The binder, an antibody Fv, covers a patch of strands and adjoining loops on the sensory transduction protein LytR from Eubacteriales, a surface that mixes nonpolar side chains with polar and acidic ones. All structures and binding effects here are computed, not measured.

Target sequence: MRKLAVQINNNYAFINPQNIILITRKDRKSVIYSVSKTYSVNESLGRLEQLLDNVSFFRCHKGYIVNVEMVAEFTPYGNKTYLVTLMNTNETALITIDKAKEFRQKYCLE

Starting design: VH: EVQLQQSGAELVKPGASVKLSCTASGFTFTDYTMHWVKQRPEQGLEWIGRIQPKYGLTKYDPKFQGKATITADTSSNSAYLQLSSLTSEDTAVYYCSRSINASTGHYWGQGTLVTVSA VL: DIQMTQSPSSLSASLGGKVTITCKASQDIDIKLAWYQHKPGKGPRLLIHYAKILGPGIPSRFSGSGSGRDYSFSISNLEPEDIATYYCLQSSDLNTFGGGTKLEIK

Predicted starting complex, target first:
């Protein structure tokens, strides 16, 4: 996969998508958590979703995009949602019941 | 079965260094984060730092920067804690732990006692 | 640095009773809080993570709650094996243990 180009202020940063763990929204910015760095970028989640390949990355919730290879566990957390535990970070995501079914069908054995 | 086997007790002099080991079995070492935790009887538990062996990335509590060095050897499935310039404040039990995320997780070693005595 | 204030520092209770321990963080830690039991000569035991989720093999008489900066941990139906020191751990920015709570059974 090619590098992801993102805007931080007036500069571009170039991120190897393999190092991205998850992307979420904080303080009107998209926050990209990678294995070594965190980026606060101007692009929306929707735009980042379009730029990233849809095999390796999954929009599991309106507020979250996850790297599929970094997903460790879904734990019941609230009504019709699961907490998503991710490798290499303490940041978590949420996944809806319907999105969890989609994730299992697309990425899991049998 | 997941196991973390720590090296044996150490008796060392002030000013010296010591290197503790934590050898993992029963899991893919490079998929997990390894942590070191200090326990003194009066002070409770203190998180020292972690290493992500796959990436060679370390993080430390600021209190232990300059004191502790965490390394890993993927060929021996081992994490190491080196403590430098030892003082009596370093006398403690040191634990390693494994987690899938960046917290200390469920699996822990048995602990290693380090005693710093003149 | 995130500071964790754990209360009380020690606690005495009767068998079959219930105890509650609290931790307050210096800033919002967004449920990134765990509770550990520690007995001398053994590694810490994970009881609760993400504020309220039971660790593997942990009985439901252990419970946790809280959000933001304020978190609580309870043990109901106290048993003799519950004599230990209990710690919270924040994992929002690095990792920080609370000061601990020594539990005695009278």

HC and LC mark the binder's heavy and light chains, each numbered sequentially; residues without either label belong to the target. Each round is compared with the template, the best design so far.

Is predicted binding gained or reduced with LC Lys32His?

Prediction: Sharply reduced. In CDR-L1, LC Lys32 lies against the target's Asn90 and Glu91 and forms a salt bridge with the latter. Histidine is shorter and mostly uncharged, so it probably cannot maintain that pairing. The variant cannot be placed reliably on the target, and the template stays.

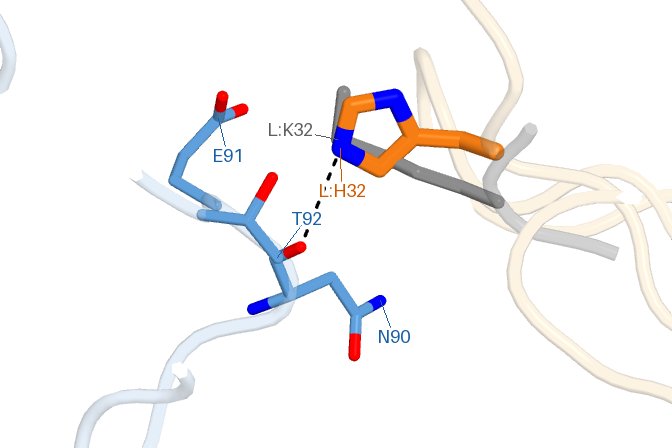
LC Lys32His beside Asn90, Glu91 and Thr92, with the old side chain gray, the new one orange and target residues blue. Dashes in these pictures mark polar contacts in a single prediction; only those that persist from model to model count as bonds in the text.

Say we engineer HC Ser103Asn/LC Tyr50Pro into the binder. Is a gain, a loss or no real change in binding expected?

Prediction: A large loss. The backbone of HC Ser103, in CDR-H3, hydrogen-bonds to Asn90, while LC Tyr50, in CDR-L2, rests on Leu83 and Thr92. No dependable binding geometry emerges for the variant. Proline removes the aromatic ring and constrains the loop, but either replacement could be responsible. Neither is kept.

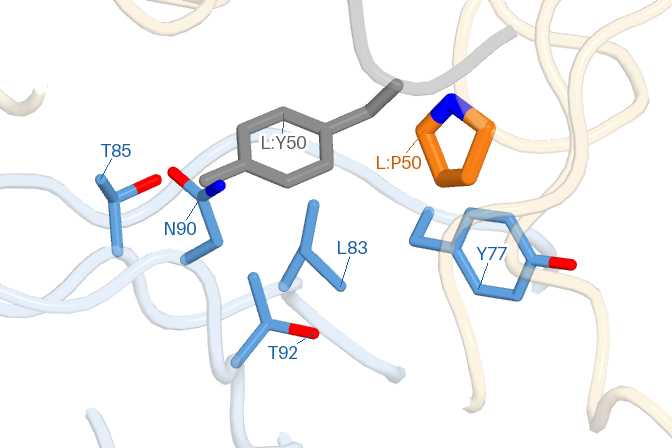
LC Tyr50Pro with the target's Tyr77, Leu83, Thr85, Asn90 and Thr92.

If we swap in LC Lys32Tyr, does the modelled binder hold onto the target any differently?

Prediction: Yes, it loses much of its hold, and its placement becomes uncertain. Tyrosine offers bulk and a hydroxyl but no positive charge for Glu91. Together with the histidine result, this suggests that the site needs lysine's charge and flexible reach. LC Lys32 stays.

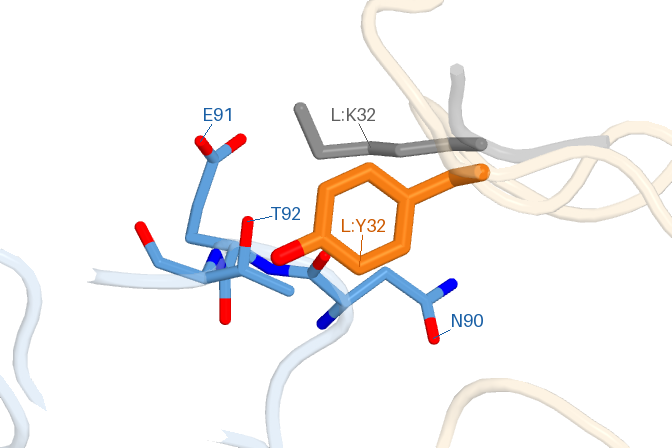
LC Lys32Tyr laid onto the earlier design's pose, near Asn90, Glu91 and Thr92.

Does HC Thr28Ile raise or lower predicted binding?

Prediction: Neither; it is about unchanged. This CDR-H1 position makes no lasting contact as threonine or isoleucine, so the added nonpolar surface apparently has nothing on the target to cover. The template stands.

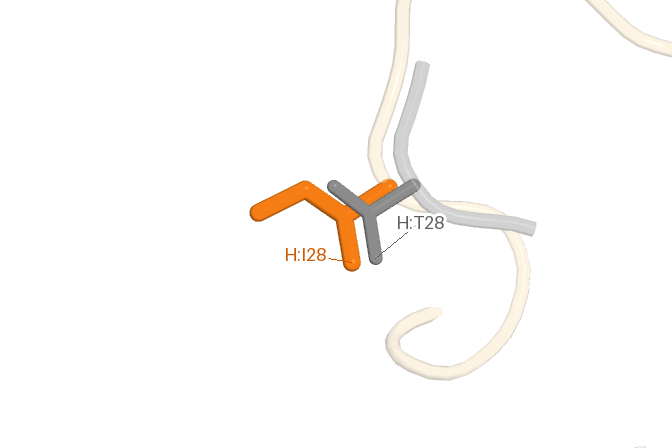
HC Thr28Ile, with no target residue close enough to draw.

Suppose the binder carries HC Tyr55Thr. Gain, loss or no real change in computed binding?

Prediction: A large loss. HC Tyr55 in CDR-H2 leans on Val35, in a target loop. Threonine is probably too short to replace the ring against this nonpolar side chain, though the variant yields no trustworthy complex to inspect. The tyrosine is retained.

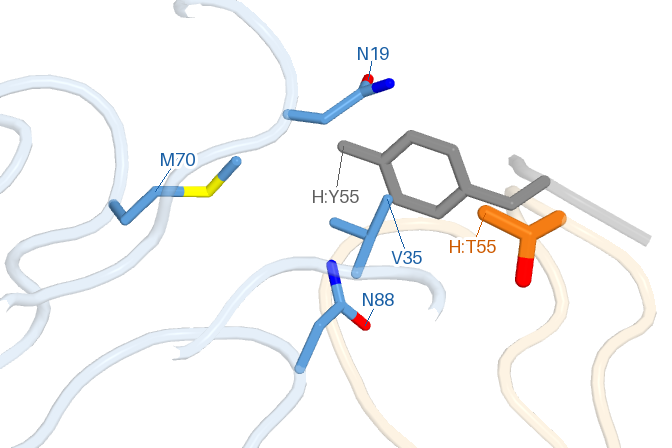
HC Tyr55Thr with the target's Asn19, Val35, Met70 and Asn88.

With LC Ser92Asn, is the binder expected to hold on any differently?

Prediction: Not really; much the same as before. Serine and asparagine at this CDR-L3 position both only graze Glu91. Exchanging small polar side chains at the rim seems to matter little, and the replacement is dropped.

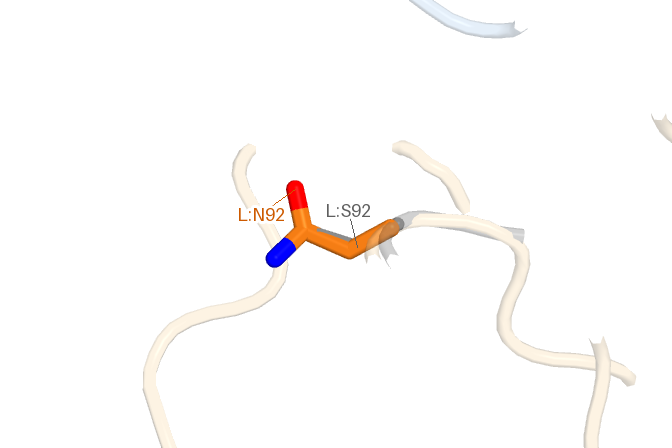
LC Ser92Asn, with no target residue near enough to be shown.

Is modelled binding gained or reduced with HC Asn101Ser?

Prediction: Reduced. HC Asn101 in CDR-H3 brushes Thr85, Leu86 and the stretch from Asn88 to Asn90. Serine instead hydrogen-bonds to Glu73, as do HC Ala102 and HC Ser103. Meanwhile HC Ile100 loses its contacts with Ala72 and Met87 and its backbone bond to Asn88. The new bonds apparently do not make up for that lost anchorage, so the template stays.

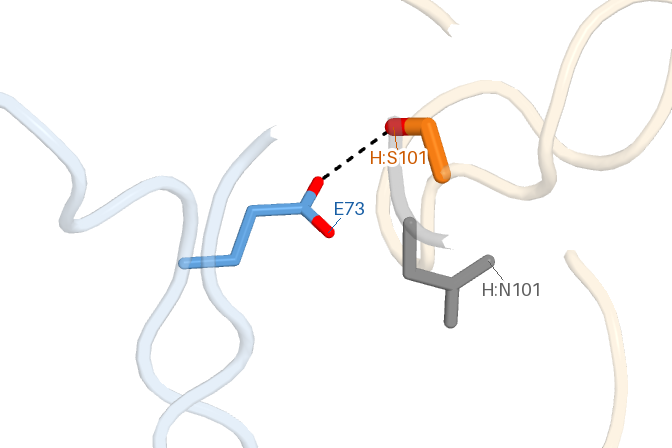
HC Asn101Ser and the target's Glu73, with the old binder laid onto the new pose.

Say we introduce LC Leu94Asn. Should we expect a gain, a loss or no real change in binding?

Prediction: No real change. The CDR-L3 leucine only skims Asn90, and asparagine makes no sustained contact. LC Asp30 also comes close to the like-charged Glu91, without an evident net cost. The replacement is not carried forward.

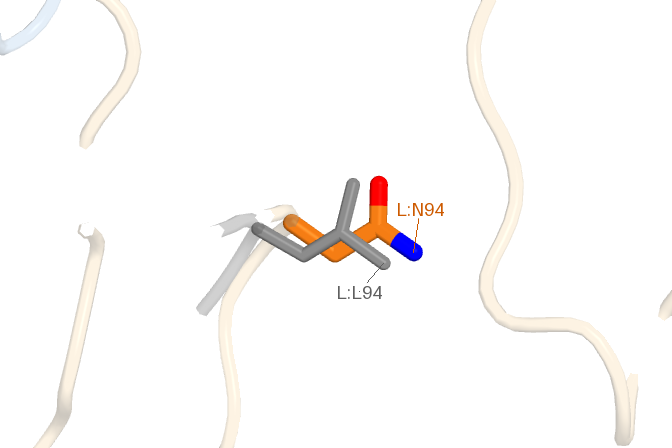
LC Leu94Asn, with no target residue within drawing range.

If we swap in LC His49Tyr/Ala51Val, does the predicted hold change?

Prediction: Yes, it holds on better. LC His49, a framework residue bordering CDR-L2, has no stable contact, whereas the longer tyrosine hydrogen-bonds to Glu73. LC position 51 stays off the target as alanine or valine. LC Tyr50 gains a bond to the Asn90 backbone, although LC Asp30 again nears Glu91. The added hydrogen bonds plausibly help, but neither replacement is tested alone. Both enter the template.

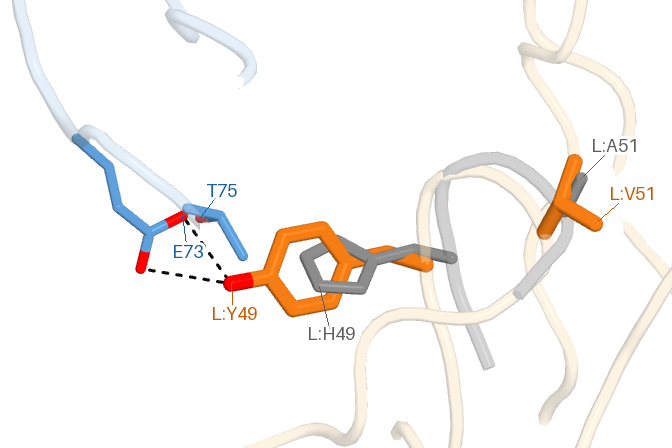
LC His49Tyr/Ala51Val with the target's Glu73 and Thr75.

Is computed binding gained or reduced with LC Tyr50Arg?

Prediction: Greatly reduced. In the template, LC Tyr50 covers Leu83, Thr85 and Thr92 and hydrogen-bonds to the Asn90 backbone. The arginine variant finds no convincing position on the target. This uncharged patch seems to prefer a flat ring to a flexible, charged chain, which also fits the earlier round with proline. Tyrosine stays.

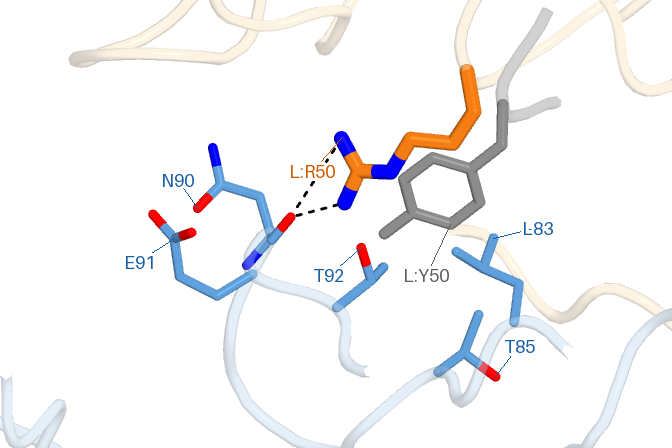
LC Tyr50Arg among the target's Leu83, Thr85, Asn90, Glu91 and Thr92.

Say we build in HC Leu57Pro. Gain, loss or no real change in predicted binding?

Prediction: No real change. The CDR-H2 leucine contacts Val35 and Ser36; proline keeps only Ser36, while HC Gln52 settles against Asn88. These shifts may offset each other, or the leucine may contribute little. The template is unchanged.

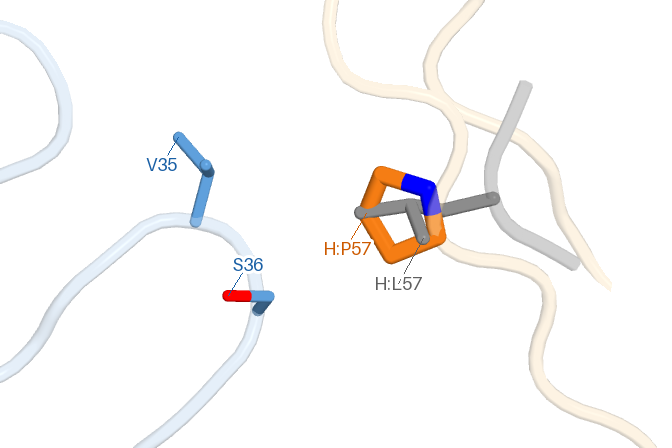
HC Leu57Pro beside the target's Val35 and Ser36.

With HC Asn101Arg swapped in, does the modelled binder hold on any differently?

Prediction: Yes, far more weakly, and without a reliable arrangement on the target. HC Asn101 only lightly touches Leu86 and Asn88 to Asn90, yet both smaller serine and larger arginine do worse. Asparagine's size and hydrogen-bonding pattern may support the shape of CDR-H3, and it is kept.

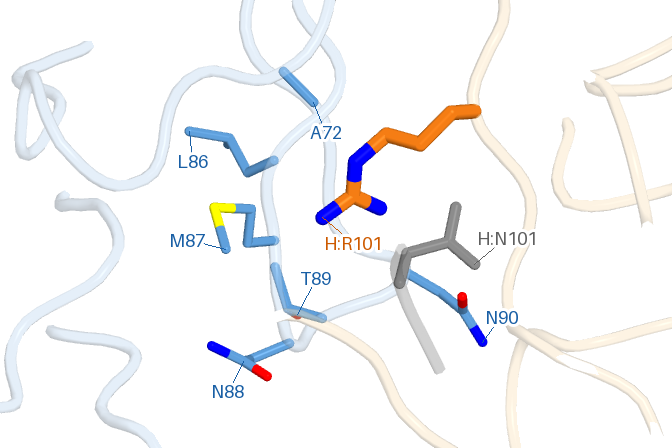
HC Asn101Arg laid onto the earlier design's pose, near Ala72 and the stretch from Leu86 to Asn90.

Does HC Ile100Tyr/LC Ile31Val strengthen or weaken predicted binding?

Prediction: Neither; it stays about level. HC Tyr100 keeps isoleucine's contacts with Ala72, Met87 and the Asn88 backbone, extends over Thr85 and Leu86, and hydrogen-bonds to Thr85. HC Tyr32 also meets Met87. However, the shorter LC Val31 in CDR-L1 loses Tyr77, and LC Lys52 loses its bond to that residue's backbone. HC Ala102 and LC Ser91 no longer nestle against Thr89 and Asn90, respectively. Gains and losses may cancel, but the separate effects are unknown, and neither replacement is adopted.

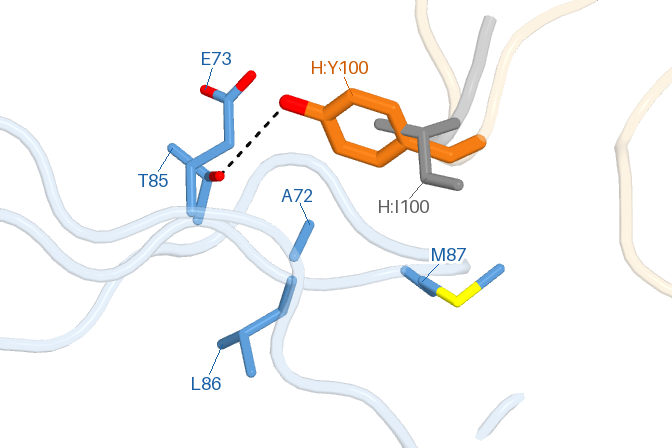
HC Ile100Tyr with the target's Ala72, Glu73, Thr85, Leu86 and Met87.

Suppose we engineer in HC Thr33Val. Is the expected result a gain, a loss or no real change in binding?

Prediction: A gain. This CDR-H1 position makes only glancing contact with Asn88 before and after, so the contacts do not explain the result. Valine keeps threonine's branched shape with a methyl in place of the hydroxyl, which might suit its surroundings better. It joins the template.

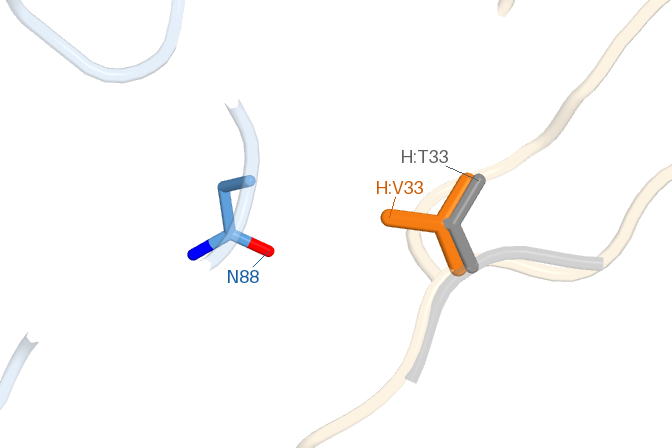
HC Thr33Val next to the target's Asn88.

If we swap in HC His106Asp, does the computed hold differ?

Prediction: Yes, it holds on better. Neither residue at this CDR-H3 position steadily contacts the target. Nearby, though, HC Ala102 gains a backbone-to-backbone hydrogen bond with Thr89, and the HC Ser103 side chain bonds to Asn90, while LC Ser91 loses some close contact with Asn90. Aspartate probably acts indirectly, by adjusting the loop, and it enters the template.

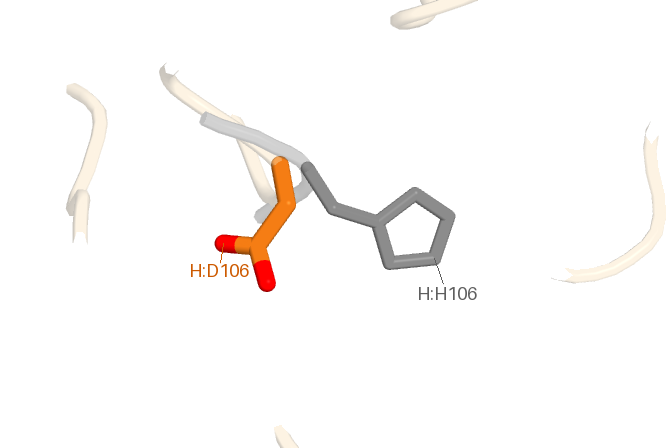
HC His106Asp, with no target residue close enough to appear.

The best design overall carries HC Thr33Val/His106Asp and LC His49Tyr/Ala51Val. It is predicted to bind far better than the starting design, with a confidently modelled interface.

Final design: VH: EVQLQQSGAELVKPGASVKLSCTASGFTFTDYVMHWVKQRPEQGLEWIGRIQPKYGLTKYDPKFQGKATITADTSSNSAYLQLSSLTSEDTAVYYCSRSINASTGDYWGQGTLVTVSA VL: DIQMTQSPSSLSASLGGKVTITCKASQDIDIKLAWYQHKPGKGPRLLIYYVKILGPGIPSRFSGSGSGRDYSFSISNLEPEDIATYYCLQSSDLNTFGGGTKLEIK

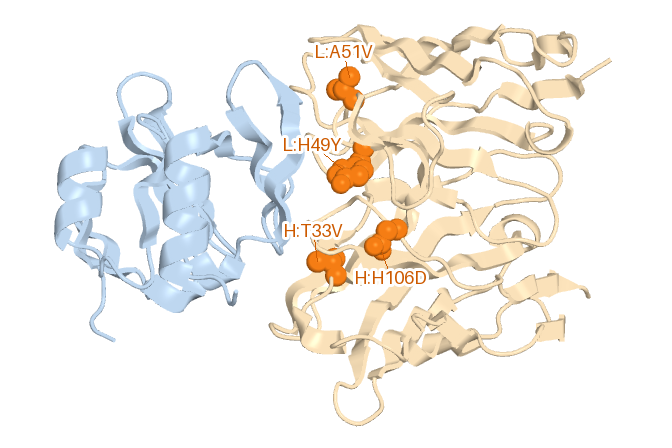
The whole final complex, with the target pale blue, the binder pale orange and side chains that differ from the start shown as orange spheres.

What does this target want from a binder?

The predictions favor a close fit around the loop from Met87 to Thr92. HC Ile100 supplies nonpolar bulk against Ala72 and Met87 and a backbone bond to Asn88, while the small HC Ala102 and HC Ser103 hydrogen-bond to Thr89 and Asn90. Between them, HC position 101 does best as asparagine. Glu91 calls for a long, positive side chain at LC position 32.

Aromatic rings are favored at HC position 55, against Val35, and at LC position 50, over Leu83 and Thr92. The best design also reaches Glu73 with LC Tyr49, paired with LC Val51, and benefits from HC Val33 and HC Asp106 despite their having little or no direct contact.

The predictions argue against replacing LC Lys32 with a ring, shrinking HC Tyr55, putting arginine at LC position 50 or HC position 101, and trading the HC Ile100 contacts for bonds to Glu73. The replacements tried at HC positions 28 and 57 and LC positions 92 and 94 make little predicted difference.